Nanobody variants against a bacterial DUF4288 protein

The target is a bacterial DUF4288 domain-containing protein.

Target sequence: MTYSKNVAPYGWYVASYLLRFVELDQSGNDDPEKRFISWENTVLIKAQNLDEAYDKTVEIALAATEPYKGGEDGVNMQWVFEGLTDILPIYEELGDGAEIMWAEYGPRKLRNIRKRIREKSEMYQ

Starting nanobody sequence: DVQLVESGGGLVQPGGSLRLSCAASGFTFSSYSMSWFRQAPGKEREFIGAIFKYTGFTYYAVSEKGRFTISRDNSKNTLYLQMNSLRPEDTAVYYCAAIRRVLGTGLTSEYDYWGQGTLVTVSS

Modelled complex:
Amino acid sequence: MTYSKNVAPYGWYVASYLLRFVELDQSGNDDPEKRFISWENTVLIKAQNLDEAYDKTVEIALAATEPYKGGEDGVNMQWVFEGLTDILPIYEELGDGAEIMWAEYGPRKLRNIRKRIREKSEMYQ
Amino acid sequence: DVQLVESGGGLVQPGGSLRLSCAASGFTFSSYSMSWFRQAPGKEREFIGAIFKYTGFTYYAVSEKGRFTISRDNSKNTLYLQMNSLRPEDTAVYYCAAIRRVLGTGLTSEYDYWGQGTLVTVSS
Repeated sequence: MTYSKNVAPYGWYVASYLLRFVELDQSGNDDPEKRFISWENTVLIKAQNLDEAYDKTVEIALAATEPYKGGEDGVNMQWVFEGLTDILPIYEELGDGAEIMWAEYGPRKLRNIRKRIREKSEMYQ
Repeated sequence: DVQLVESGGGLVQPGGSLRLSCAASGFTFSSYSMSWFRQAPGKEREFIGAIFKYTGFTYYAVSEKGRFTISRDNSKNTLYLQMNSLRPEDTAVYYCAAIRRVLGTGLTSEYDYWGQGTLVTVSS
């Protein structure tokens, strides 16, 4: 199978983005030293090219950022879009066993490679 | 020659409804995200909400409080704003705007094209 870089031959991309939770009335919400809860979401994207997939991911993320009032006290809250953390073309047709995401790690000792392994029983929520 | 032309403004009583239209020409409408803004006398132009070009998802500013609905019809090159439960403070000139790249939500400097506006007056 021949691949073109950054082109998904079946039109699917996988993308990840960060949202940061902000209580709008607090001070210091732009302070890089302040701590915030964050979520990283990963989504499938149908698109004709990477530029469209990127823009579509931004749209999905921004649609989740409407300010709202939450809690019993009606606190002004917002999930703030911080940006994408990754976007990859999916080179295989979607189905059982299709590779959709990968990561390369630099050289490390075998014992440290093995420390990342979780038992089946550890996979349950 | 790019044009955005708003219509549907007018005088309406408090509690009433209006539907604004924005007719687009001179550019590929479906390649742009579209937004509504308004400007009351003596105030800065205020973002109301947007509808995105690829997903069709919408985003609304908190100030509209669920009373406004944005939609688009790419086959007619038209953007719509449905306004319900209108109040005197909604009195403003309403503008549509087009943006090719969505980088955030409501900064007027980001928009490529603007309409000339349509006046909405909410008064008893």

The structures and binding effects we look at are computed rather than measured, and they may be mistaken.

We begin with F52H, numbering residues sequentially along each chain. In the starting nanobody, our baseline, Phe52 of the CDR2 loop rests against the target's helical residues Glu59, Leu62 and Ala63. This candidate is predicted to bind much more weakly. It has no reliably modelled complex, but histidine's smaller, more polar ring probably suits the leucine and alanine poorly.

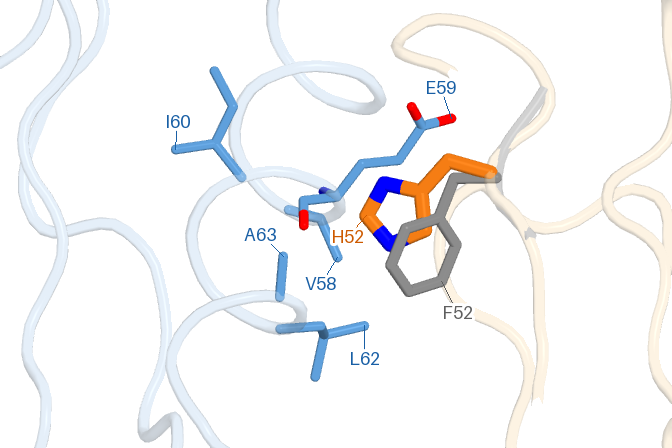
F52H is laid onto the baseline's pose near target Val58, Glu59, Ile60, Leu62 and Ala63, with the old side chain gray, the new one orange and target residues blue. Here and below, any dashes link polar atoms that lie close in one sampled model; the description keeps to bonds found in a majority of the models.

F52D puts aspartate in place of the same ring, beside target Glu59, Leu62 and Ala63. Computed binding goes down sharply. The binder's placement is uncertain, though a short, negative side chain would plausibly give up hydrophobic contact and repel Glu59.

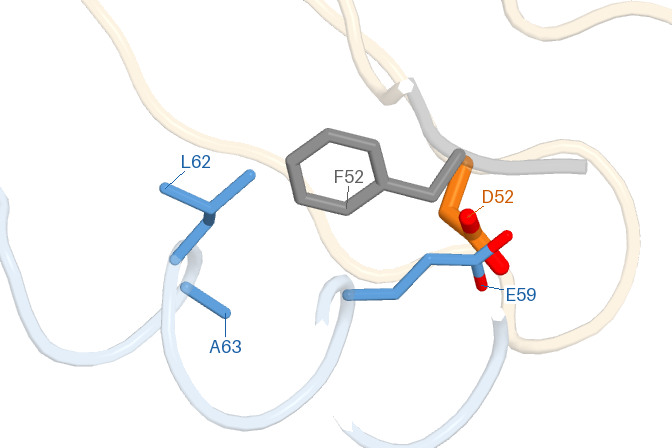
F52D is overlaid on the baseline's pose beside target Glu59, Leu62 and Ala63.

One position along, K53Y replaces a binder lysine that forms a salt bridge with target Asp55. The candidate comes out far behind in the prediction. We have no dependable structure for it, but tyrosine cannot supply the positive charge, and its rigid ring may fit badly against this acidic stretch.

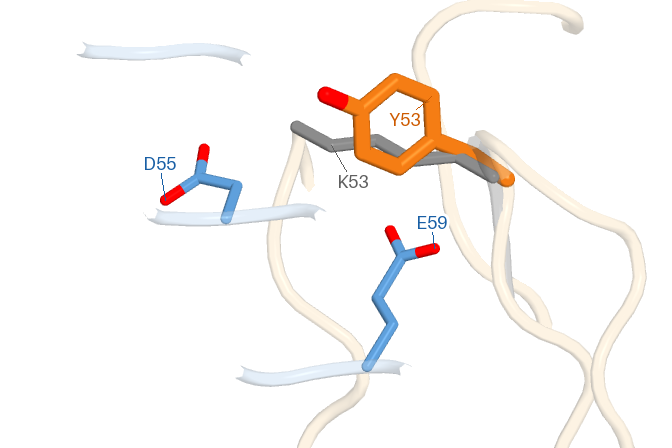
K53Y is overlaid on the baseline's pose beside target Asp55 and Glu59.

Now we move to the binder's CDR3 loop for V102F. Val102 only grazes target Val58 and Leu62. This candidate is predicted to bind worse. The model does not settle on a binding arrangement, so the idea that the ring is too bulky here remains a guess.

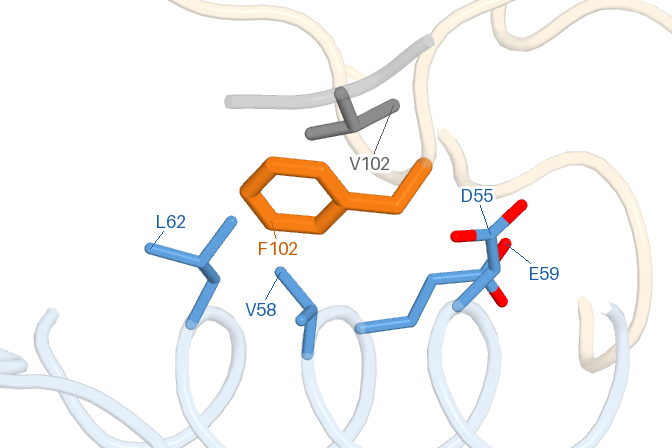
V102F is placed on the baseline's pose near target Asp55, Val58, Glu59 and Leu62.

Back in CDR2, F52L substitutes leucine for the phenylalanine lying on target Glu59, Leu62 and Ala63. It underperforms by a wide margin in silico, and yields no trustworthy complex. Since leucine is also nonpolar, hydrophobicity alone seems insufficient. Taken with histidine and aspartate, it suggests a need for a side chain that is both flat and nonpolar.

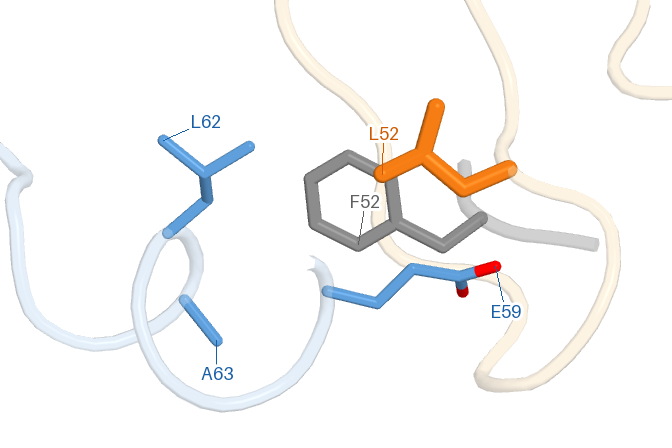
F52L is shown with target Glu59, Leu62 and Ala63.

The next mutation is F57V, also in CDR2, where Phe57 leans on target Ile60 and Ala63. Computed binding goes down. The new contacts cannot be assigned with confidence, but valine is short and branches close to the backbone, so it may fail to reach that patch.

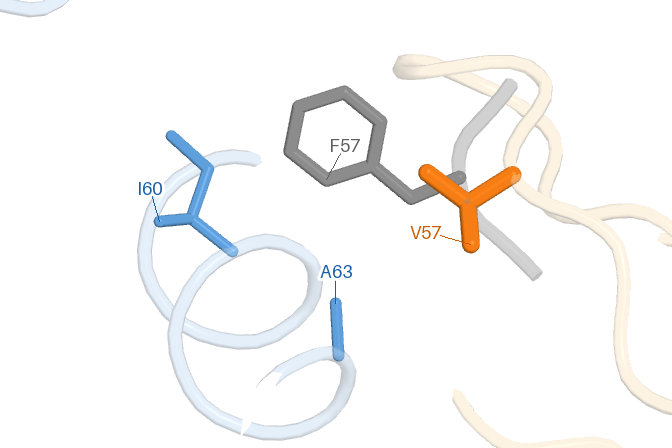
F57V is shown with target Ile60 and Ala63.

F57L exchanges that same ring, on target Ile60 and Ala63, for leucine. This candidate is predicted to bind much more tightly, and it becomes the baseline. Leu57 keeps both partners, while binder Tyr59 loses its contact with target Pro67. The contacts alone do not explain so large a gain. Perhaps leucine reaches farther than valine while settling against the helix more easily than a rigid phenyl ring.

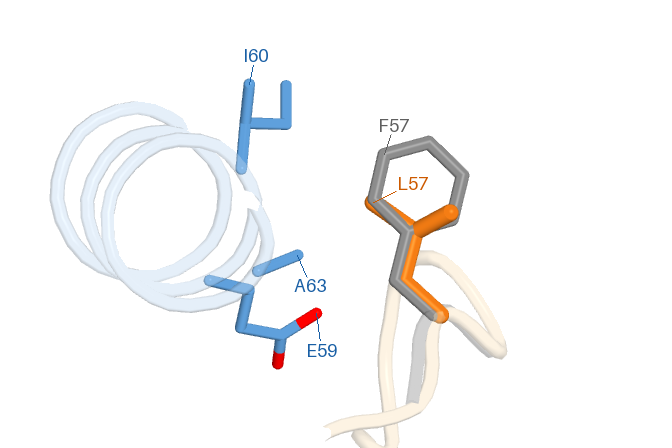
F57L is shown with target Glu59, Ile60 and Ala63.

With Leu57 carried forward, we turn to L103F in CDR3. Leu103 makes only glancing contact with target Val58 and Leu62. The candidate comes out far behind in the prediction. Phe103 sits against Leu62, and other contacts shift: binder Lys53 gains a backbone hydrogen bond to target Glu59, binder Val102 moves from target Leu62 to Asp55 and Val58, and binder Arg101 loses a salt bridge with Asp55. The larger ring may displace the loop at a cost that the added contacts cannot repay.

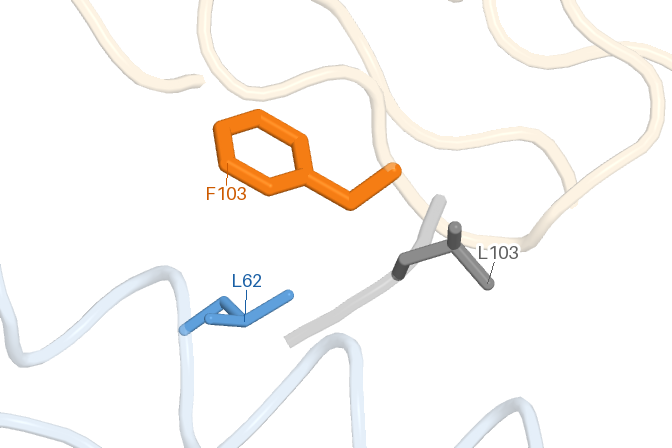
L103F is shown beside target Leu62, with the previous binder laid onto the new pose.

Y54N changes a CDR2 tyrosine that spreads over target Glu52, Asp55, Lys56 and Glu59, with a hydrogen bond from its backbone to Glu59. The candidate is predicted to bind far worse. Asn54 keeps that bond and adds another to Glu59, but this glutamate is now its only partner. Binder Arg101 also loses its salt bridge with target Asp55, and binder Val102 leaves target Leu62. Charged side chains have carbon stems that a ring can lie across, and an extra hydrogen bond apparently cannot replace that coverage.

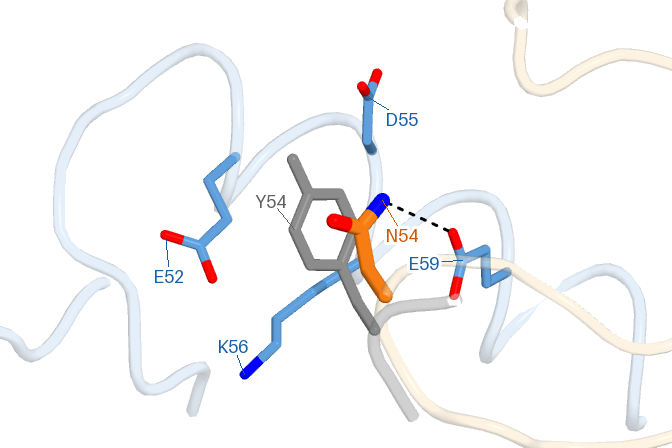
Y54N is shown with target Glu52, Asp55, Lys56 and Glu59.

Next is L57G, at the binder leucine that touches target Ile60 and Ala63. Computed binding goes down steeply, and no reliable arrangement emerges. Glycine presumably leaves the nonpolar patch uncovered, and it may also make the loop more flexible.

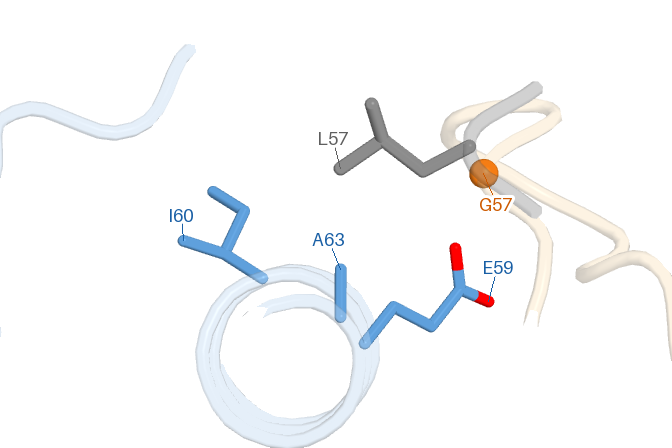
L57G is shown with target Glu59, Ile60 and Ala63.

G106F places phenylalanine at a CDR3 glycine that has no consistent contact with the target. This candidate outperforms the baseline in silico and takes its place. Phe106 just brushes target Leu62, which is little to explain the gain. The ring might shelter the edge of the interface, or replacing glycine might steady the loop.

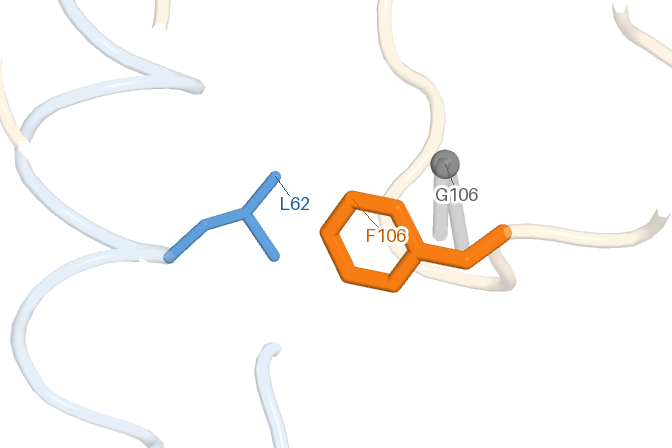
G106F is shown beside target Leu62, with the previous binder laid onto the new pose.

On the F57L/G106F baseline, we look at F52L. Here binder Phe52 contacts target Glu59 and Leu62. The candidate is predicted to bind much more weakly, with its position on the target unresolved. The apparent preference for a phenyl ring thus holds in both backgrounds.

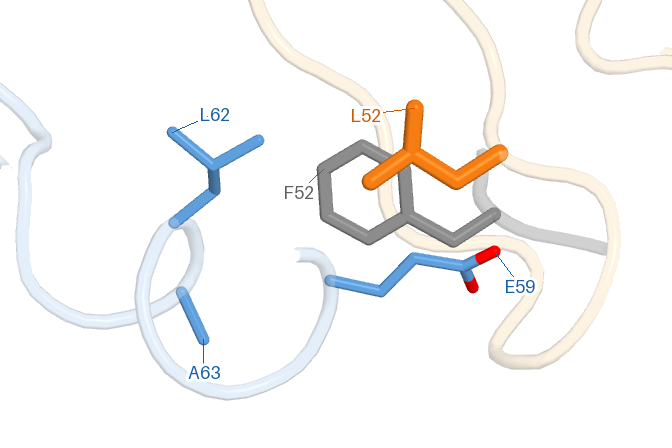
F52L is shown with target Glu59, Leu62 and Ala63.

V102W brings tryptophan into CDR3, where Val102 now rests on target Leu62. It comes out behind in the prediction. Trp102 still meets Leu62, while binder Tyr59 gains a hydrogen bond to the backbone of target Thr65 and binder Tyr60 stops packing against target Glu66. As with phenylalanine here, extra bulk may be the trouble, perhaps by tilting the binder.

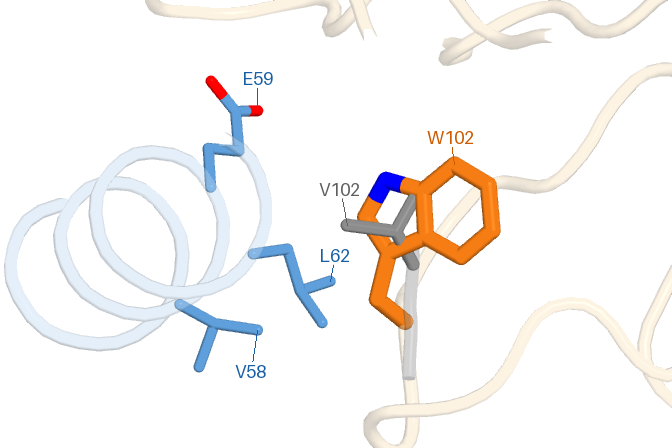
V102W is shown with target Val58, Glu59 and Leu62.

Y54G puts glycine at the binder tyrosine that covers target Glu52, Asp55, Lys56 and Glu59 and bonds to Glu59 through its backbone. The candidate strongly underperforms in silico. Its structure is too uncertain to read, but the result agrees with asparagine in suggesting that the ring's broad contact matters.

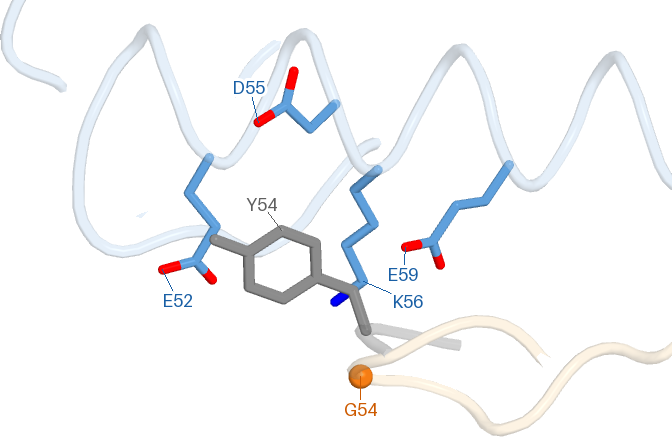
Y54G is overlaid on the baseline's pose near target Glu52, Asp55, Lys56 and Glu59.

Y59N alters a CDR2 tyrosine that lies against the target's loop residues Thr65 and Glu66 and hydrogen bonds to Gln78 on a target strand. Computed binding is about unchanged, and the baseline keeps its tyrosine. Asn59 instead forms hydrogen bonds with target Thr65 and the backbone of target Leu62, which may roughly make up for what is lost.

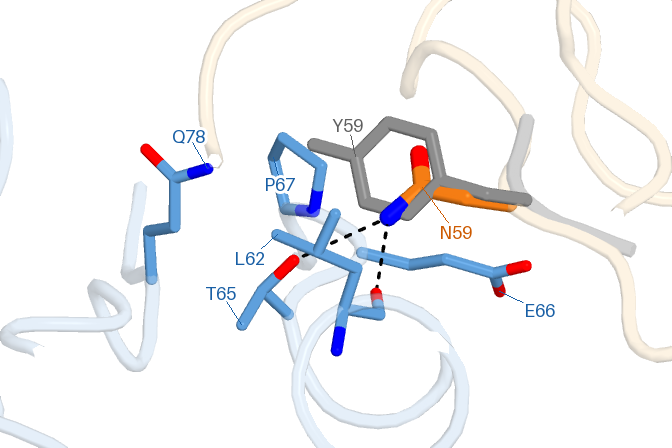
Y59N is shown with target Leu62, Thr65, Glu66, Pro67 and Gln78.

The best design overall carries F57L/G106F. It is predicted to bind much more tightly than the starting nanobody, and its interface is modelled with confidence.

Final sequence: DVQLVESGGGLVQPGGSLRLSCAASGFTFSSYSMSWFRQAPGKEREFIGAIFKYTGLTYYAVSEKGRFTISRDNSKNTLYLQMNSLRPEDTAVYYCAAIRRVLGTFLTSEYDYWGQGTLVTVSS

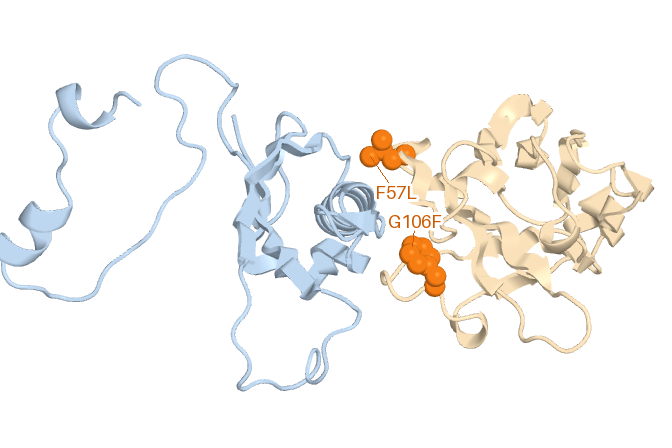
The whole final complex shows the target in pale blue and the binder in pale orange, with the F57L/G106F side chains as orange spheres.

So what does this target want from a binder? The predictions favor a CDR2 that fits closely against its helical surface. That means phenylalanine at binder position 52 over target Glu59 and Leu62, a broad tyrosine at 54 across the target's charged residues, and a medium-sized nonpolar leucine at 57 on target Ile60 and Ala63.

Polar contacts surround this core in the final model. Binder Lys53, Tyr54 and Thr55 hydrogen bond to target Glu59, binder Arg101 pairs with target Asp55, and the backbone of framework Tyr60 bonds to target Glu66. On the binder, the predictions also prefer lysine to tyrosine at 53 and phenylalanine to glycine at 106, while 59 accepts either tyrosine or asparagine, both able to form hydrogen bonds.

They argue against polar or aliphatic replacements at binder position 52, small residues at 54, and glycine, valine or phenylalanine at 57. They also disfavor aromatic bulk at 102 and 103, where the smaller valine and leucine fare better.